Scientist: The target is adenosine 5'-phosphosulfate reductase from Balneolaceae.

Target sequence: MKSLQVKRLNKSLSVAHNDARLAHILNTHRGKTLITTSFGTTSALLLHMVSRIRPDHPVHFVNTGYLFPETIDYINELTKRFDLNVIEHQPVPKEHAITKENKTWEDNPDLCCYYNKVKLVNEIKKGYDVWISGLIGYQNSYRSGLDILQERKDIYRFYPLIDWAKEEVEEYFDNYSLPRHPLERFGYHSIGCTHCTQKGSGRDGRWDNSSKSECGLHT

Starting minibinder sequence: MTEKEKKYAKKIVRKYIKKIKKYEKMFEKTGDVELFIEEIALIQFVINFVTDDYSDEVIKKQEKEYAKAKDVKGLKKFFKEKRKELEELL

Predicted starting complex, target first:
């Protein structure tokens, strides 16, 4: 198995305008690339690219059990429109039930996210060499510091949209007439679980009662 | 492709014509094929994007083209042909 030349590839990818980045990784790491999505406000961009490049490529999604009904509607709309191969994962029922009974999101949102999302993704990652997700740098300060390709202990992380400007994202959505998340027009700019999401600019509407600004999934 | 999609694609085409011209100049000065290995594949995938054609037939043709582009004569030819191909899309 060939290791990635991270510095060289990041240099070439940074000057290649984004659209080819995903095709390159999918071509060079066939069968060993994991794509995950949250079906959030910007998720349609990556999913549209996947549907054009490799329409049958599995897209992994964790249903935490706390998603908005509007997110479920959006999943169905995008899956139908892009003809996606969506693989849904659910938390262990007993563990999920405990977080619901204890309202774990109130006192320990990290633990809630762990049992209902992070733990699942940690197991899914074990079968793969590269993990692809649609993080964008303008979404918060943590993400603004990430590279396109990052070597981690357990897996390479690939963020093909990380350096996209907000204007570029809007241009792509407009030119391809991509559907928007139904809650976006109501002031939701970052959408996750019902208990940890409210109206706000950027990710300010997430975990409003804590200093948490990033899910443990990508750290 | 819709007219909006074609306009967006042409924006990318113009960007990559400029990038290929820059790569041709750099390659003329260095003679170093290894500096451009990733750029060969990336140019091919940009062409897939701007033509909206990811068919197996095109990909297989590109694999043969990629293999031929990995030496000095092949890379010079590749850049010239891909620049011209993109110019014809405008």
């Amino acid at each position: 198995m060939k290791s990635l030349q991270v510095k060289r590839l990041n240099k070439s990818l940074s000057v290649a305008h984004n659209d080819a980045r995903l095709a390159h990784i999918l071509n060079t790491h066939r069968g060993k690339t994991l794509i995950t999505t949250s079906f959030g406000t910007t998720s349609a961009l990556l999913l549209h690219m996947v549907s054009r490049i490799r329409p049958d490529h599995p897209v992994h999604f964790v249903n935490t059990g706390y998603l908005f009904p509007e997110t479920i509607d959006y999943i169905n709309e995008l899956t139908k429109r892009f003809d996606l191969n969506v693989i849904e994962h659910q938390p262990v029922p007993k563990e999920h039930a405990i977080t619901k009974e204890n309202k774990t999101w109130e006192d320990n949102p990290d633990l809630c996210c762990y049992y209902n999302k992070v733990k699942l993704v940690n197991e899914i990652k074990k079968g793969y060499d590269v993990w692809i997700s649609g993080l964008i740098g303008y979404q918060n300060s943590y993400r603004s510091g990430l590279d396109i390709l990052q070597e981690r202990k357990d897996i390479y992380r690939f963020y093909p949209l990380i350096d996209w400007a907000k204007e570029e994202v809007e241009e792509y959505f407009d030119n391809y007439s991509l559907p928007r998340h139904p809650l976006e027009r109501f002031g939701y700019h970052s959408i996750g679980c019902t208990h940890c999401t409210q109206k706000g600019s950027g990710r300010d509407g997430r975990w409003d009662n804590s200093s948490k600004s990033e899910c443990g999934l990508h750290t | 492709m819709t007219e909006k999609e074609k306009k967006y694609a042409k924006k990318i085409v113009r960007k990559y014509i400029k990038k290929i011209k820059k790569y041709e100049k750099m390659f003329e000065k260095t003679g170093d094929v290894e500096l451009f290995i990733e750029e060969i594949a990336l140019i091919q995938f940009v062409i897939n994007f701007v033509t909206d054609d990811y068919s197996d037939e095109v990909i297989k043709k590109q694999e043969k083209e990629y293999a031929k582009a990995k030496d000095v004569k092949g890379l010079k030819k590749f850049f010239k042909e891909k620049r011209k191909e993109l110019e014809e899309l405008l």

Colleague: Every structure and binding outcome here comes from prediction, not measurement.

Scientist: What happens with Leu42Phe/Phe49Tyr in the binder's second helix?

Colleague: Leu42 sits against the target's Ser12, Ala16, Ala20 and His24, and Phe49 against its Asp19, Arg52 and Tyr176. The step is computed to be strongly unfavorable. No reliable bound arrangement emerges, so crowding by the larger side chains is only a guess. The starting design remains the baseline.

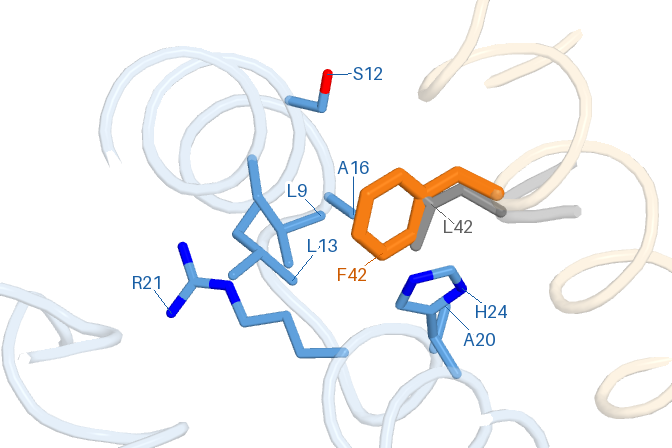
Leu42Phe, with the old side chain gray, the new one orange, and target residues including Ser12, Ala20 and His24 blue. In every panel, a dashed line is a polar contact in that particular model; some don't hold up in repeat predictions, and the text doesn't count them.

Scientist: And Tyr8Asn/Phe45Pro?

Colleague: Binder Tyr8 rests on target Glu171, Tyr172, Asn175 and Tyr176, while Phe45 covers target Ala20, Ala23, His24 and Asn27. This pair is computed to be highly unfavorable, and the binder cannot be placed with confidence. Both aromatic rings are gone, and proline may also distort the helix.

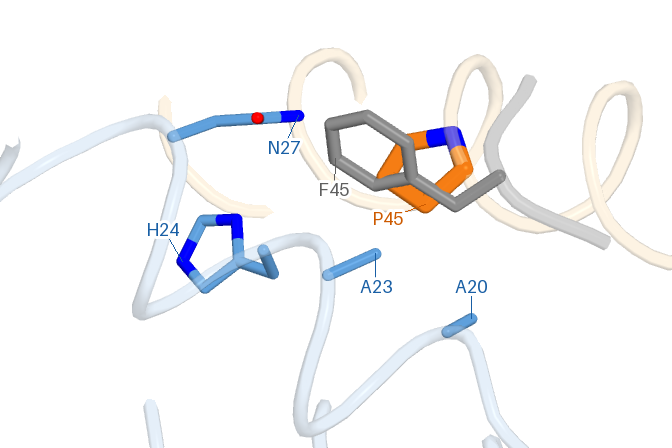
Phe45Pro beside target Ala20, Ala23, His24 and Asn27.

Scientist: What about Lys11Met/Tyr16Ser, in the first helix?

Colleague: Lys11 forms a salt bridge with target Glu171, and Tyr16 lies against target His17, hydrogen bonding to its backbone. The computed effect is very unfavorable, with no dependable complex. Losing the charge, the ring or both could be responsible.

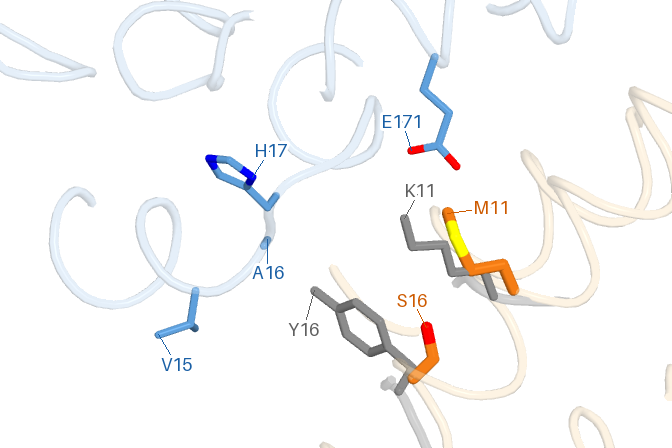
Lys11Met/Tyr16Ser with target Val15, Ala16, His17 and Glu171.

Scientist: How does Glu39Asp/Phe45Ile fare?

Colleague: Glu39 hydrogen bonds to target Ser12, and Phe45 lies along the target helix bearing Ala20 and His24. The pair is computed to be strongly unfavorable, leaving the binder's position uncertain. Branched isoleucine may substitute poorly for a flat ring, though the shorter acid could contribute.

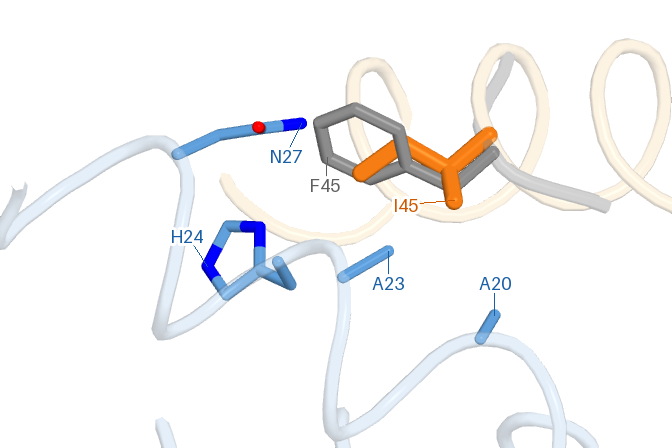
Phe45Ile facing target Ala20, Ala23, His24 and Asn27.

Scientist: What does Glu5Gln/Tyr8Leu do?

Colleague: Glu5 touches target Tyr176, part of the patch under the binder's Tyr8. Together the edits are computed to be sharply unfavorable. Without a trustworthy bound model, I can only suggest that leucine's hydrophobicity does not replace tyrosine's shape.

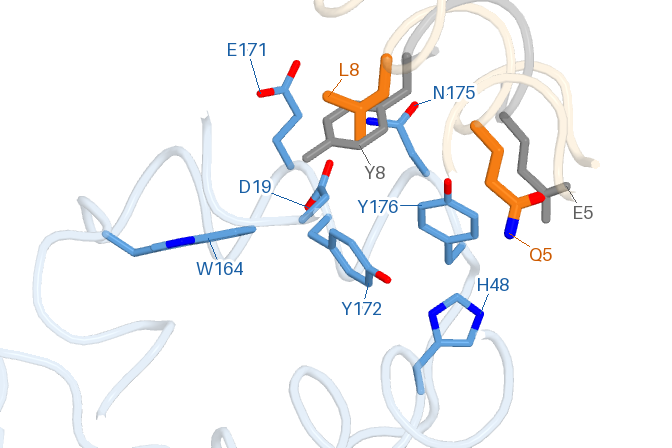
Glu5Gln/Tyr8Leu overlaid on the baseline pose, near target Glu171, Tyr172, Asn175 and Tyr176.

Scientist: And Ala41Ser/Phe49Tyr?

Colleague: Ala41 only grazes target His24. Phe49, besides its packing, makes a backbone hydrogen bond to target Arg52. The step is computed to be unfavorable, so the baseline is still the starting design. Ser41 hydrogen bonds to target His24 and Tyr49 to target Tyr176, while binder Glu38 trades its bond to His24 for a salt bridge with target Arg8. The new bonds may not repay the cost of stripping water from the hydroxyls.

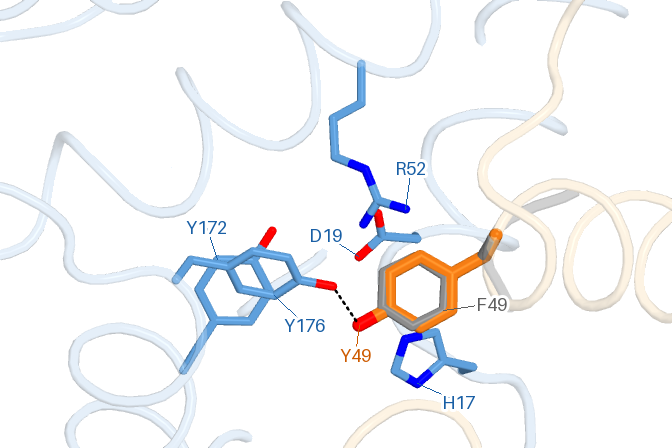
Phe49Tyr among target His17, Asp19, Arg52 and Tyr176.

Scientist: What comes of Tyr16Trp/Leu35Glu?

Colleague: Tyr16 engages target His17, and Leu35 has no lasting target contact. This step is computed to be favorable and becomes the baseline. Trp16 lies on target Val15 and Ala16, and Glu35 brushes target Arg8. The broad indole may suit those small nonpolar residues, and the acid may complement arginine, but their effects cannot be separated.

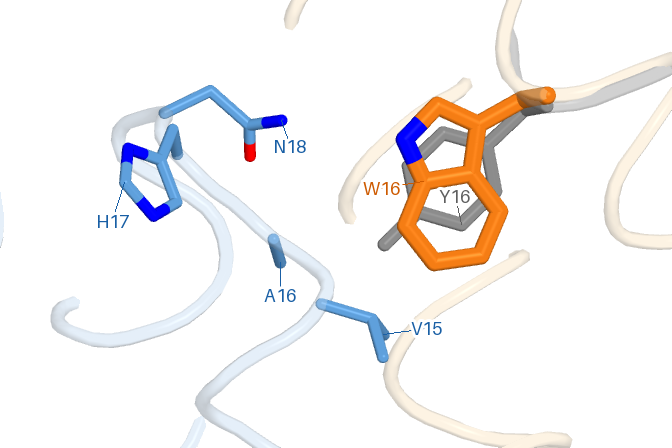
Tyr16Trp beside target Val15, Ala16, His17 and Asn18.

Scientist: What about Val13Ala/Gln44Leu?

Colleague: Neither binder residue consistently touches the target. The pair is computed to be favorable, and both edits carry forward. The replacements also stay off the target, so contacts do not explain the gain. Alanine and leucine both suit helices and might stabilize the binder itself.

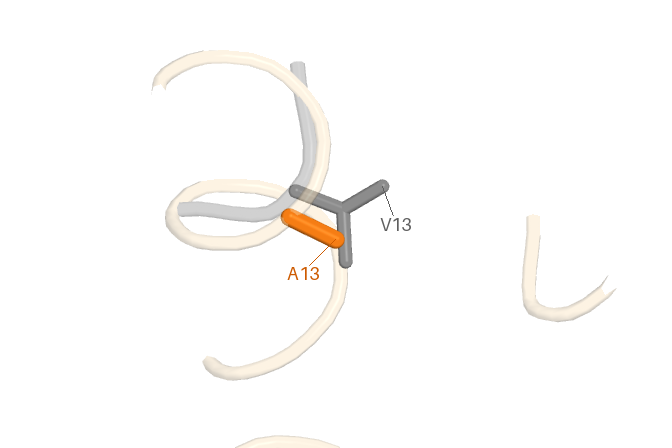
Val13Ala, with no target residue close enough to show.

Scientist: How about Glu35Leu/Phe45Tyr?

Colleague: Glu35 just reaches target Arg8, and Phe45 extends from target Ala20 to Asn27. The result is computed to be unfavorable, so the baseline stands. Tyr45 keeps the packing and adds a hydrogen bond to Asn27, while Leu35 loses touch with the target. The cost could lie in removing the acid or accommodating the hydroxyl.

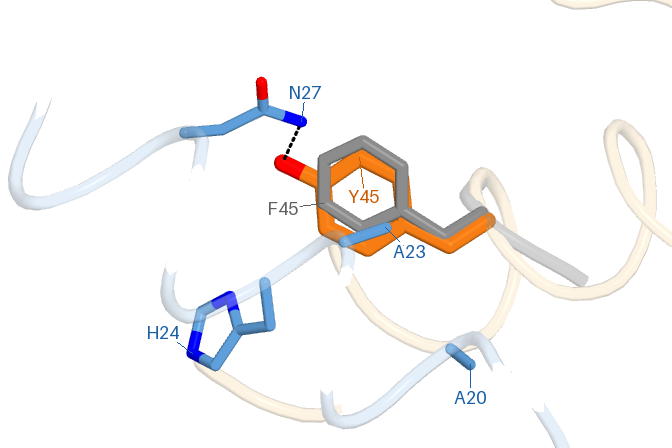
Phe45Tyr against target Ala20, Ala23, His24 and Asn27.

Scientist: And Tyr8Arg/Glu39Lys?

Colleague: Tyr8 covers the patch around target Tyr172, and Glu39 bonds to target Ser12. These edits are computed to be strongly unfavorable, with no convincing placement of the binder. Arginine may fit the patch poorly, and lysine's side chain cannot accept a hydrogen bond as glutamate's can.

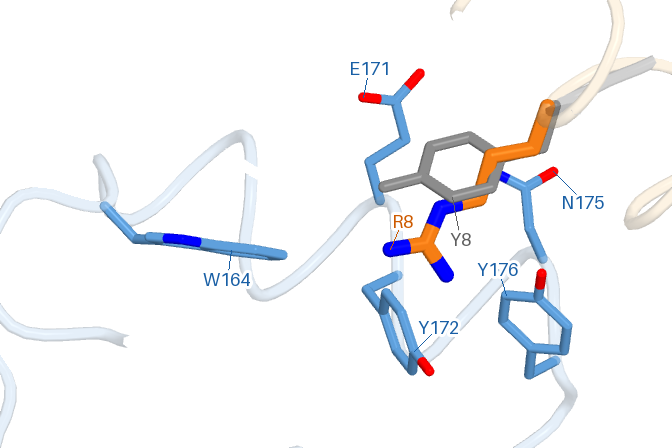
Tyr8Arg overlaid on the baseline pose, near target Glu171, Tyr172, Asn175 and Tyr176.

Scientist: What happens with Glu38Tyr/Glu87Lys?

Colleague: Glu38 leans on target Leu9 and Ser12, while Glu87, in the binder's fourth helix, has no regular target partner. The step is computed to be roughly neutral and is not kept. Tyr38 retains those neighbors and adds target Arg8, suggesting room for a ring here.

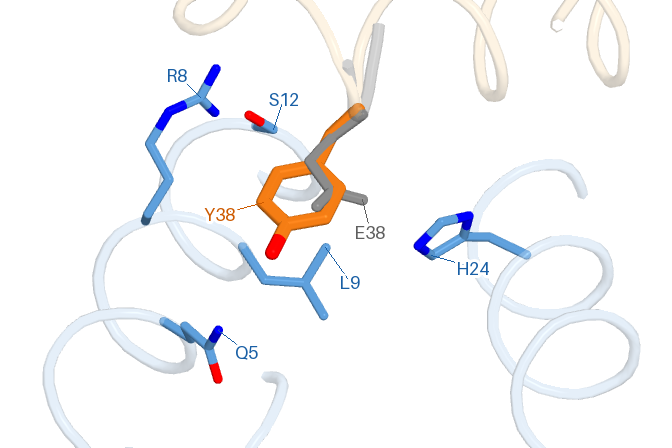
Glu38Tyr with target Arg8, Leu9, Ser12 and His24.

Scientist: How does Tyr8Trp/Tyr54Glu fare?

Colleague: Tyr8 occupies the target's Tyr172 patch. Tyr54, in a binder loop, rests on target Arg52 and Ile53 and hydrogen bonds to target Asp19. The outcome is computed to be very unfavorable, with no reliable complex. Tryptophan may be too bulky, or Asp19 may repel the glutamate.

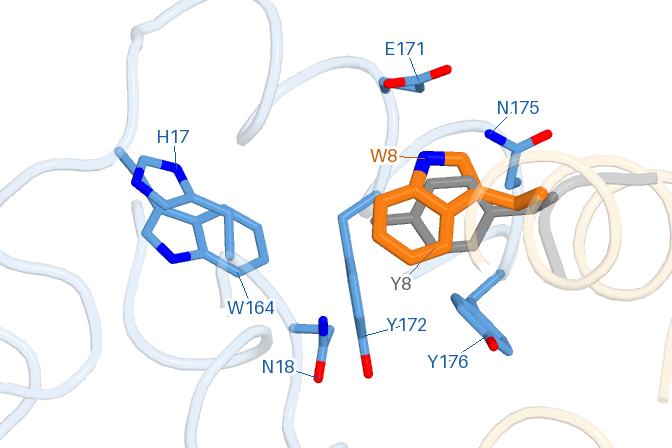
Tyr8Trp overlaid on the baseline pose, near target Trp164, Glu171, Tyr172 and Tyr176.

Scientist: What about Phe45Ile/Phe49Ile?

Colleague: Phe45 spans target Ala20, Ala23, His24 and Asn27, and Phe49 meets target Asp19 and Arg52. Replacing both is computed to be highly unfavorable. Ile45 no longer reaches Asn27, and Ile49 stops packing against Arg52, though the backbone bond survives. Binder Tyr54 also loses its bond to target Asp19. Isoleucine probably lacks the reach of the rings.

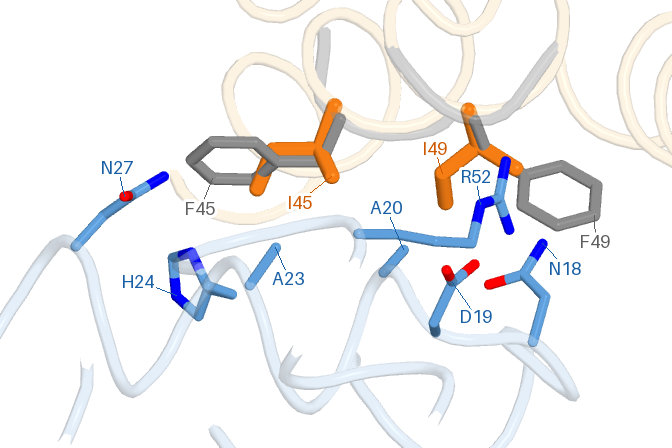
Phe45Ile/Phe49Ile with target Asp19, Ala20, His24, Asn27 and Arg52.

Scientist: And Glu39Asp/Phe45Met?

Colleague: Glu39 bonds to target Ser12, and Phe45 reaches as far as target Asn27. This combination is computed to be unfavorable and is dropped. Asp39 preserves the bond, but Met45 misses Asn27, and binder Glu34 loses a backbone hydrogen bond to target Arg8. Flexible methionine may replace the ring only in part.

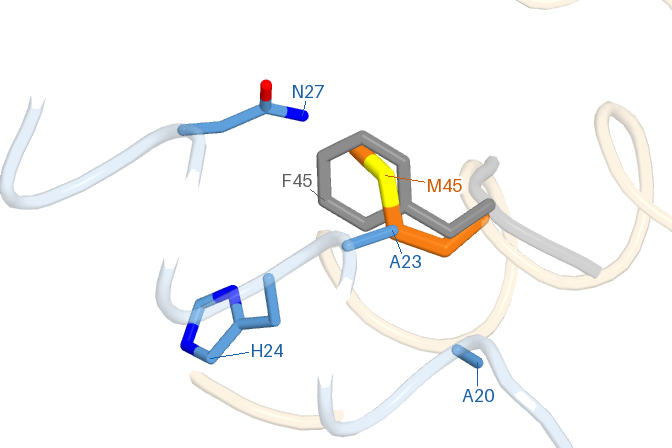
Phe45Met near target Ala20, Ala23, His24 and Asn27.

Scientist: What does Lys19Gln/Glu38Asp do?

Colleague: Lys19 touches target Val15, and Glu38 meets target Leu9 and Ser12. Computed to be favorable, this step sets a new baseline. Gln19 stays on Val15, while Asp38 keeps Leu9 and gains a salt bridge with target Arg8 and a hydrogen bond to target His24. The shorter acid may position its charge better, though neither edit is tested alone.

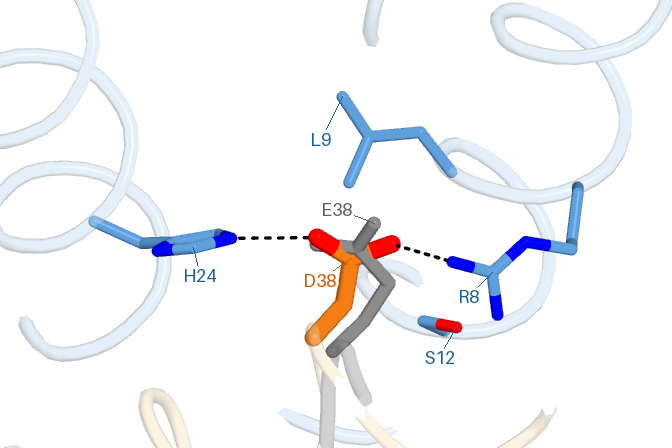
Glu38Asp among target Arg8, Leu9, Ser12 and His24.

Scientist: How about Tyr8Ile/Gln19Met?

Colleague: Tyr8 sits on the target's Tyr172 patch and Gln19 on its Val15. The pair is computed to be strongly unfavorable, and the bound arrangement is uncertain. Losing tyrosine is the likelier cause, given the other edits there.

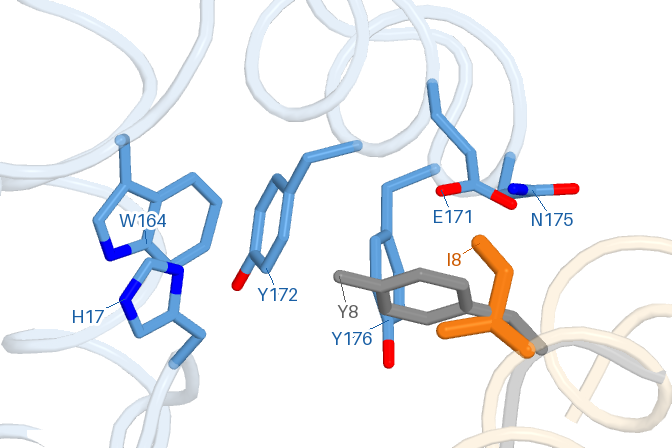
Tyr8Ile overlaid on the baseline pose, near target Glu171, Tyr172, Asn175 and Tyr176.

Scientist: And Tyr8Gln/Tyr54His?

Colleague: Tyr8 covers that same patch, and Tyr54 contacts target Asp19, Arg52 and Ile53. These edits are computed to be highly unfavorable. Gln8 hydrogen bonds to target Asn175 but loses the ring's packing. His54 keeps its packing and bonds to the backbone of Arg52 instead of to Asp19. The uncovered patch plausibly contributes to the loss.

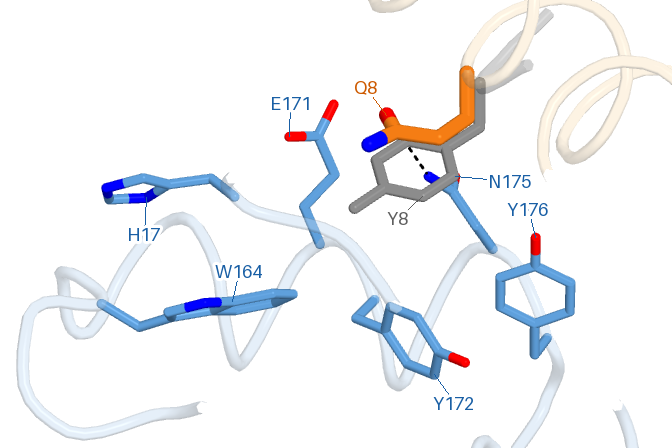
Tyr8Gln beside target Glu171, Tyr172, Asn175 and Tyr176.

Scientist: What comes of Asp38Tyr/Phe45Tyr?

Colleague: Asp38 engages target Arg8, Leu9 and His24, and Phe45 stretches from target Ala20 to Asn27. The step is computed to be about neutral, so the baseline stays. Tyr38 replaces polar bonds with packing, and Tyr45 adds a hydrogen bond to Asn27. Gains and losses may cancel.

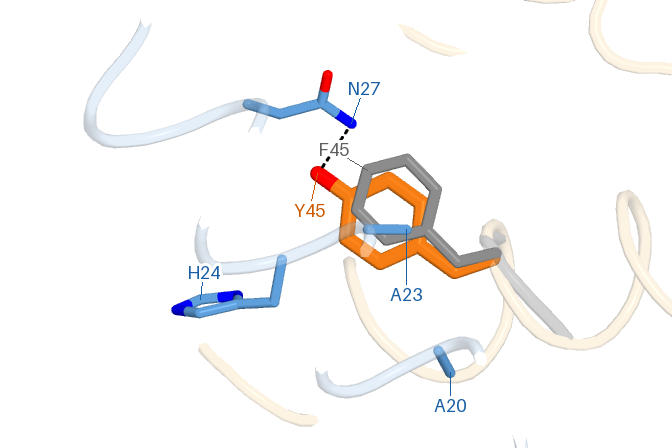
Phe45Tyr with target Ala20, Ala23, His24 and Asn27.

Scientist: Which design ranks best overall?

Colleague: The one carrying Val13Ala/Tyr16Trp/Lys19Gln/Leu35Glu/Glu38Asp/Gln44Leu. It is computed to be far more favorable than the start, with a confidently predicted interface.

Its sequence: MTEKEKKYAKKIARKWIKQIKKYEKMFEKTGDVEEFIDEIALILFVINFVTDDYSDEVIKKQEKEYAKAKDVKGLKKFFKEKRKELEELL

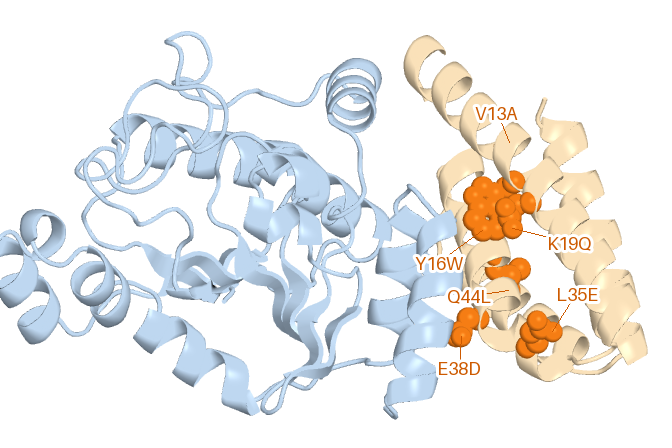
The whole complex, with the target pale blue, the binder pale orange, and side chains that differ from the start as orange spheres.

Scientist: What does this target want from a binder?

Colleague: The predictions favor an aromatic face: Tyr8 on the target's Tyr172 patch, Trp16 on its Val15 and Ala16, Phe45 across its Ala20 to Asn27, and Phe49 and Tyr54 around its Arg52. Binder Leu42 fills in beside target Ala20 and His24. Around that face they favor complementary polar groups, with binder Asp38 at target Arg8 and His24, Glu39 at target Ser12, Lys11 at target Glu171 and binder Asp52 at target Arg52.

They disfavor every variant tried that replaces binder Tyr8, Phe49 or Tyr54, or removes the aromatic ring at position 45, and an added hydrogen bond does not guarantee a gain. Because the edits come in pairs, each preference for a single position remains an inference.